Client: A tryptophan, the bulkiest of side chains, sits on a strand at the site I want to cover. The target is a VOC family protein from Pseudomonas.

Target sequence: MHLDHANIVTPDLDRTVRFFTDVLGFTTGPRPDFRVPGYWLYSAGRPVIHLTQATLTLPAGKMSPRIDHIAVRVADLDEWTALLGRLKSHNIEYQLNARNDGNDTQLWVALAAGVTIEIIVANETL

Starting minibinder: SGVNLGTPEGLIKWIQEKLEELKKRLEELLAKAKDEATREKMKRDHEEVVKQIQELIEKMKEVGELSFEERMFFYRETAYVAQVLLEILAEALN

Predicted structure:
């Protein structure tokens, strides 16, 4: 299991993407369709940073970029099956989604309000 | 505990439980307040933030034609904003 990507939600998408491209040297690239504007930022051919435009407002002085969630990738079926078993044995509720783009299955776990872990496996592995 | 924070129903329940806890703390402080102006300010400030949280709860019930990922993004963003607002309430009561 390894870190796959991080999602950042930002009130200023243009400024945030420019930081990653112009300062950190990431490149923009293909992103699945999503109603909310955003970018996938690529490093070494992988989309390791996902940016999404904030759609809700916060009180003045609290509008800033934030890390929305991280995603970890499971490499094989045995690891995935063992994970599902541990989630059940620890009584951890989760949401499953087979993505319509056909590439990955997602497992979502909320650790707390506003703290979410995404766990992904390639559909071809299942 | 026992609340699925990954669903709108679970998030609403969690928010309502936190609001009830903070309401009890507010009532305790109001009972100790000897200054009516202070008591009225505390009530007004609290109610203003509670109103914002209730508006978020109503928005969570208005689920339109969204994909699964779009809905989950909305619920995560709403949970974050609700948490920030609940922290504002809690800090005012310390």
């Amino acid at each position: 299991m390894h870190l796959d990507h991080a999602n950042i939600v930002t009130p200023d998408l243009d400024r945030t993407v420019r930081f990653f491209t112009d300062v950190l040297g990431f490149t923009t690239g293909p992103r699945p369709d999503f109603r909310v504007p955003g970018y996938w930022l690529y490093s070494a051919g992988r989309p390791v940073i996902h940016l999404t435009q904030a759609t809700l407002t916060l009180p003045a002085g609290k509008m800033s970029p934030r890390i929305d969630h991280i995603a970890v990738r499971v490499a094989d079926l045995d690891e995935w099956t063992a994970l599902l078993g541990r989630l059940k044995s620890h009584n951890i509720e989760y949401q499953l989604n087979a993505r319509n783009d056909g590439n990955d299955t997602q497992l979502w776990v909320a650790l707390a309000a506003g703290v979410t872990i995404e766990i992904i496996v390639a559909n071809e592995t299942l | 505990s026992g609340v699925n924070l990954g669903t709108p129903e679970g998030l609403i329940k969690w928010i309502q439980e936190k609001l009830e806890e903070l309401k009890k703390r507010l009532e305790e402080l109001l009972a100790k307040a000897k200054d009516e102006a202070t008591r009225e300010k505390m009530k007004r400030d609290h109610e203003e933030v509670v109103k914002q949280i209730q508006e978020l709860i109503e928005k969570m019930k208005e689920v339109g034609e969204l994909s699964f990922e779009e809905r989950m993004f909305f619920y995560r963003e709403t949970a974050y904003v609700a948490q920030v607002l609940l922290e504002i309430l809690a800090e005012a009561l310390n």

How do they meet?

Consultant: Every structure and outcome here is a computed prediction, not a measurement of binding. The binder lies across the target's strands and loops mainly through its third helix, where F68 rests on that tryptophan, the target's W108.

Client: What does the binder mutation E69D do?

Consultant: It is predicted to be neutral. The shorter carboxylate on helix 3 keeps both the salt bridge to the target's R99 and the hydrogen bond to Q106, so either length seems to serve. The starting design remains the current lead.

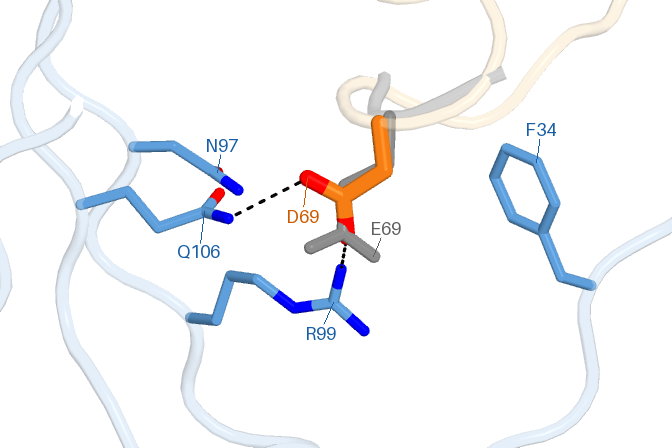
E69D near the target's F34, N97, R99 and Q106, with the old side chain gray, the new one orange and target residues blue. These views use one predicted model apiece and draw its polar contacts as dashes; some don't hold up in repeat predictions, and the text doesn't count them.

Client: And G2E?

Consultant: Predicted binding is about the same. Neither glycine nor glutamate makes lasting contact with the target from this N-terminal loop position, and the mutation is not kept.

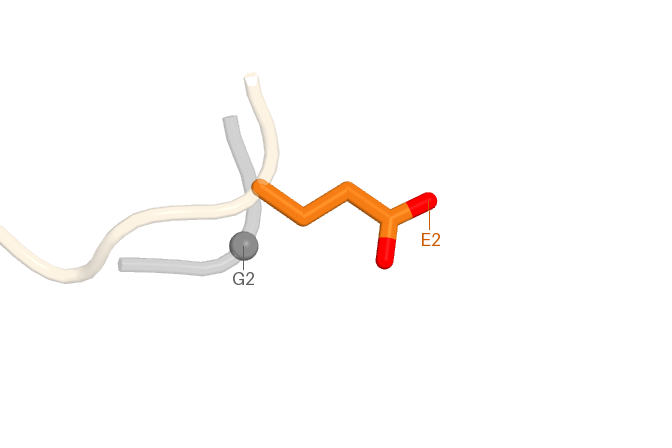
G2E, with no target residue near enough to draw.

Client: What about N4L/F73W/F74L?

Consultant: This variant is predicted to bind much more weakly. In the loop, L4 loses asparagine's hydrogen bond to the target's E93. On helix 3, F73 sits against the target's V9, F34, V36 and T52, whereas W73 trades V9 for T55, and L74 loses a faint contact with the target's L56. Tryptophan may be too bulky there, but the three effects cannot be separated.

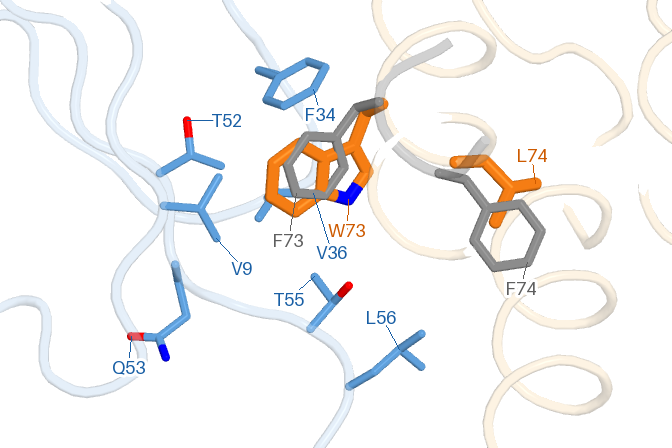
F73W and F74L by the target's V9, F34, V36, T52 and T55.

Client: How does Q83I fare?

Consultant: Predicted binding hardly changes. On helix 3, glutamine only grazes the target's A113 and G114, while isoleucine settles against A113. Other contacts come and go, with no net gain, so the current lead stands.

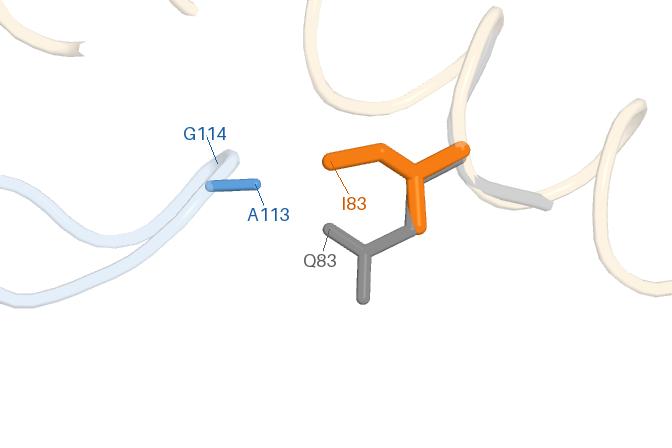
Q83I beside the target's A113 and G114.

Client: And L5M?

Consultant: The prediction is neutral. This loop side chain moves from the target's A112 to A113, exchanging one small hydrophobic partner for another. Leucine stays.

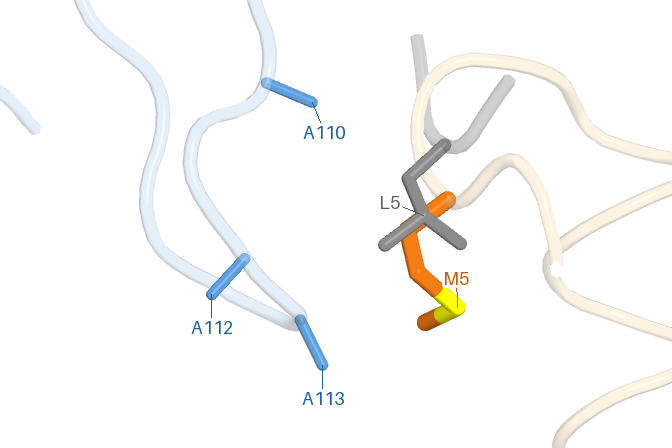
L5M near the target's A110, A112 and A113.

Client: What happens with L66F?

Consultant: Predicted binding is much stronger, and this variant becomes the current lead. Both side chains lie against the target's R35 from the loop before helix 3, but a flat aromatic ring may suit arginine better. More distant contacts shift too: the binder's D45 and E48 reach the target's P59, L5 moves from the target's A112 to Q95, and N4 leaves the target's E93. The gain may therefore be more than local.

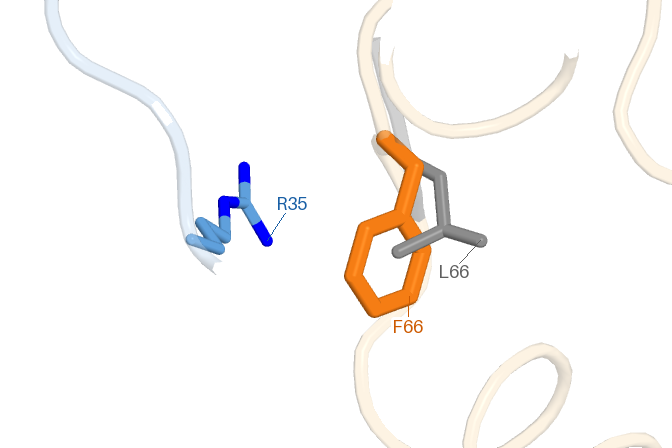
L66F next to the target's R35.

Client: What about E65K/F66L/V84Q?

Consultant: It is predicted to be strongly deleterious. The binder loop lets go of the target's R35, losing the backbone hydrogen bond from 65 and the packing from 66. On helix 3, Q84 still meets the target's L58, as valine does. Undoing L66F is a likely contributor, and lysine near arginine may add repulsion.

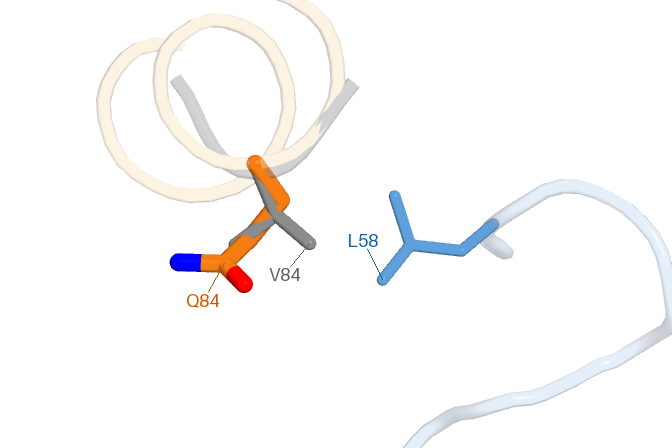
V84Q beside the target's L58.

Client: And D45I/F73M/I88D?

Consultant: The predicted effect is strongly negative. I45 on helix 2 loses the target's P59. D88 on helix 3 also leaves P59, though it gains a salt bridge to the target's K62. M73 only brushes the target, giving up the ring's hydrophobic packing. That looks costly, but no mutation is isolated here.

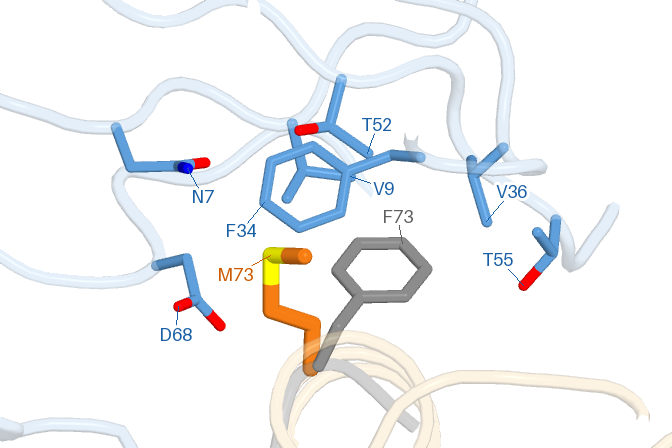
F73M among the target's V9, F34, V36, T52 and T55.

Client: How about L5Q/E70M/V81I?

Consultant: Predicted binding is far weaker. Q5 loses the target's Q95, while I81 keeps valine's contacts with the target's L56 and L58. On helix 3, E70 forms a salt bridge with the target's R35 and a hydrogen bond to its backbone; methionine makes neither. The binder's F73 also slips off the target's F34, V36 and T55.

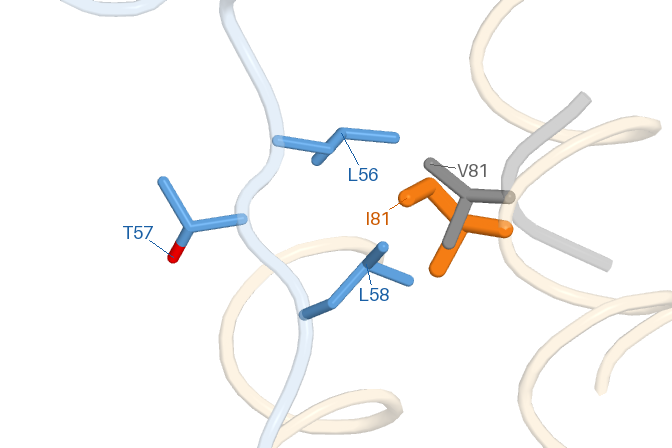
V81I alongside the target's L56, T57 and L58.

Client: What does F73N/E77S/V84I give?

Consultant: It is predicted to destabilize the complex severely. No reliable bound arrangement emerges, so the new contacts are unknown. The variant removes the F73 ring and also E77, which hydrogen-bonds to the target's T55 and L56 backbone. Small polar replacements plausibly cannot do those jobs, though the change at 84, by the target's L58, could also contribute.

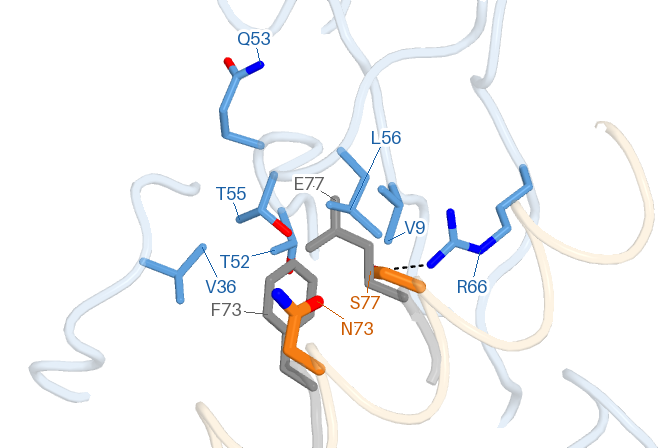
F73N and E77S near the target's V9, V36, T52, T55 and L56.

Client: And E65W/E70W/V84I?

Consultant: This one is predicted to bind far more weakly. W65 leans on the target's R35 in place of a backbone hydrogen bond, and the binder's F66 loses that arginine. W70 gives up R35 for the target's V36 and F34 backbone, while I84 stays on the target's L58. Two large rings may crowd the loop.

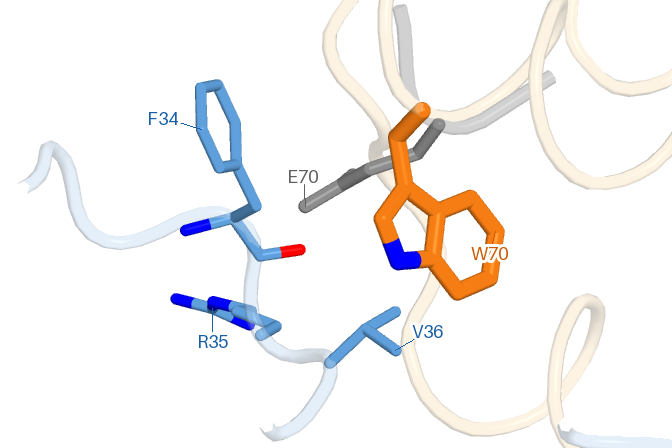
E70W facing the target's F34, R35 and V36.

Client: What about E70V alone?

Consultant: The mutation is predicted to be highly deleterious. Valine still touches the target's F34 but loses all of glutamate's interactions with R35, and the binder's F73 comes off F34. This single change suggests that position 70 needs a polar group able to reach R35, which fits the methionine and tryptophan variants too.

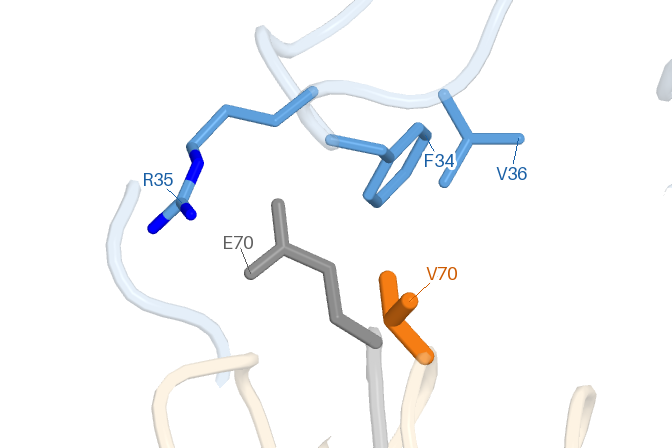
E70V by the target's F34, R35 and V36.

Client: And R76N?

Consultant: Its predicted effect is neutral. Arginine on helix 3 forms a salt bridge with the target's D68 and lies against W108. Asparagine instead hydrogen-bonds to the D68 side chain and to the backbone of the target's D68, G114 and V115. The small amide apparently compensates for the lost charge pair, but the current lead is unchanged.

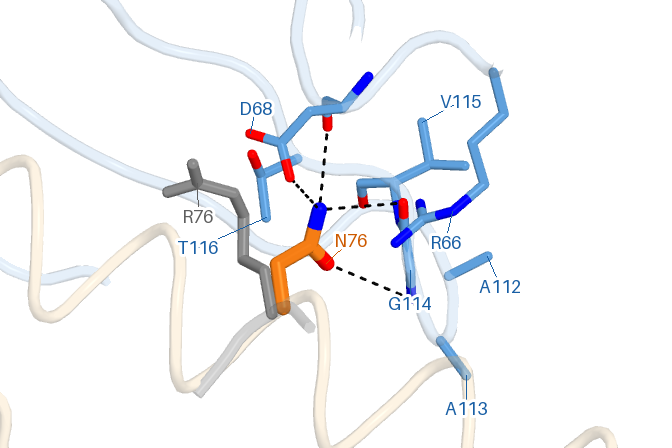
R76N near the target's D68, G114, V115 and T116.

Client: What does M72P do?

Consultant: Predicted binding falls sharply, and the complex has no dependable modelled arrangement. In the current lead, M72 rests on the target's W108. Proline removes that side chain and lacks the backbone NH a helix needs, so distortion of helix 3 may matter as much as the contact.

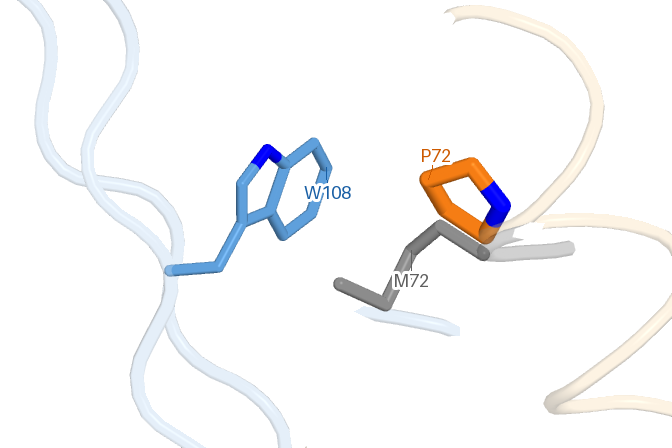
M72P next to the target's W108.

Client: And N4D?

Consultant: It is predicted to make little difference. In the current lead, this loop asparagine has no stable partner, and aspartate only skims the target's Q95. It is not carried forward.

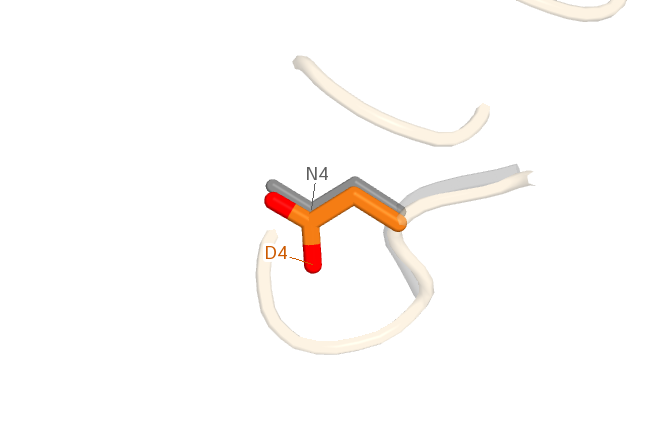
N4D, with no target residue within drawing range.

Client: How does I53L/F74L/V81E fare?

Consultant: The variant is predicted to destabilize the complex substantially. L53 on helix 2 makes firmer contact with the target's L56, and position 74 shifts from the target's V36 to T55. E81 keeps valine's partners, the target's L56 and L58, but a charge against leucines is probably unfavorable. The binder's Q52 also loses its hydrogen bond to the target's T57. The cost cannot be assigned to one mutation.

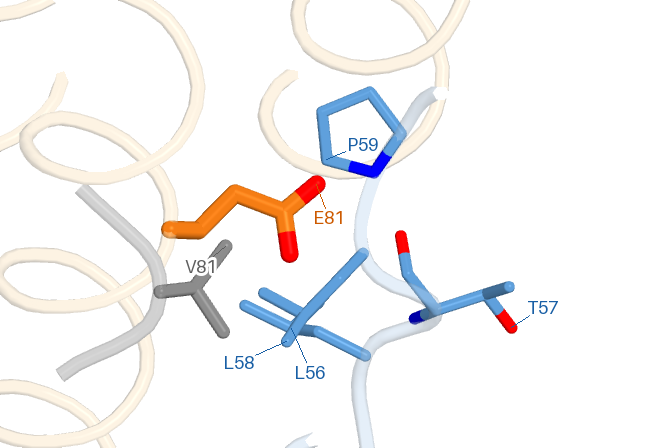
V81E against the target's L56, T57, L58 and P59.

Client: What about D45F/F68T/E77V?

Consultant: Predicted binding is much weaker, with no trustworthy arrangement to inspect. The variant replaces D45 beside the target's P59, removes the F68 ring from the target's N97 and W108, and puts valine where E77 accepts hydrogen bonds from the target's backbone. Any of these could contribute.

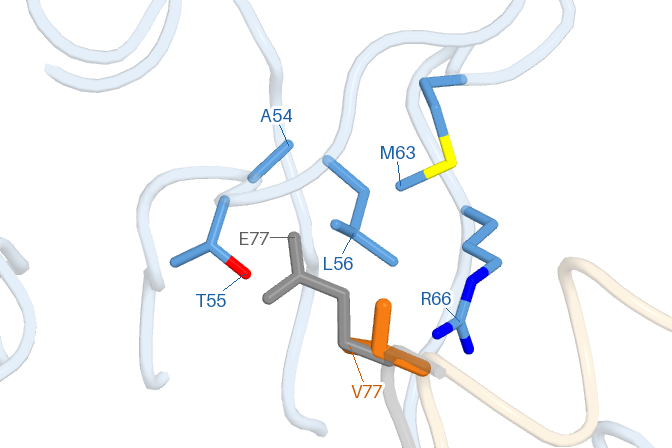
E77V near the target's A54, T55 and L56.

Client: And E69D/R76N/Q83K?

Consultant: The predicted effect is clearly positive, making this the current lead. Where E69 simply rests on the target's Q106, D69 hydrogen-bonds to it and touches F34, despite approaching the like-charged E118. N76 again exchanges the salt bridge for hydrogen bonds to the target's D68, G114 and V115. K83 reaches the target's A113, which glutamine does not hold, and the binder's A79 and Y80 close onto the same target loop. E69D and R76N are each neutral alone, the former on the starting design, so the gain may come from Q83K or from the combination.

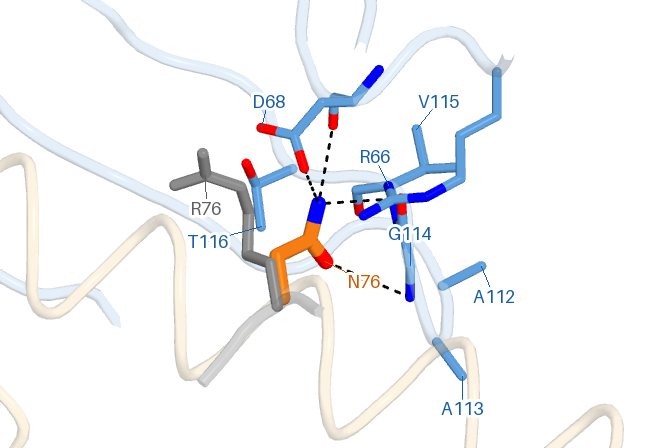
R76N among the target's D68, A113, G114, V115 and T116.

Client: Which design comes out best overall?

Consultant: That variant, which carries L66F/E69D/R76N/Q83K. It is predicted to bind much more tightly than the starting design, and its interface is modelled with confidence.

Final sequence: SGVNLGTPEGLIKWIQEKLEELKKRLEELLAKAKDEATREKMKRDHEEVVKQIQELIEKMKEVGEFSFDERMFFYNETAYVAKVLLEILAEALN

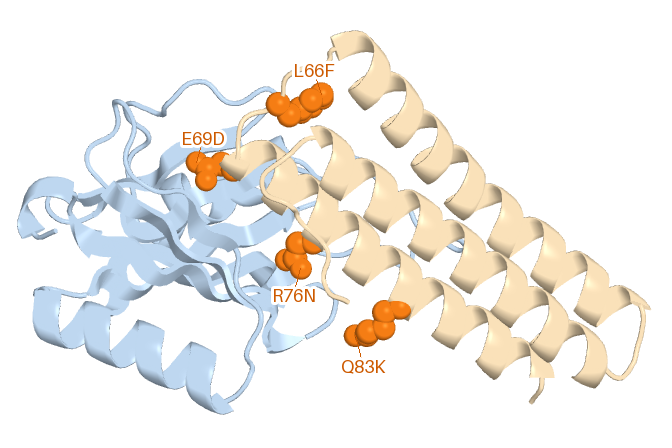
The whole final complex, with the target pale blue, the binder pale orange and side chains that differ from the start as orange spheres.

Client: So what does this target want from a binder?

Consultant: The predictions favor an intact third helix with a well-matched loop before it. The clearest single-mutation evidence concerns the target's R35, which favors phenylalanine over leucine at binder position 66 and glutamate at 70. In the final design, E70 keeps its hydrogen bond to the R35 backbone without the salt bridge, so charge may be only part of its value.

Along the helix, they favor F68 and M72 on the target's W108, F73 on the patch around the target's V9, F34 and V36, E77 against the target's T55 and L56 backbone, and valines at 81 and 84 by the target's leucines. Apart from M72, these are changed only in combinations, so their individual importance is less certain. Arginine or asparagine at 76 suits the target's D68, with asparagine favored alongside D69 and K83. The single mutations at binder positions 2, 4 and 5 matter little.

The predictions argue against proline within helix 3 and hydrophobic replacements for E70. More tentatively, they disfavor replacing F73 or E77, or placing a charge against the target's L56 and L58.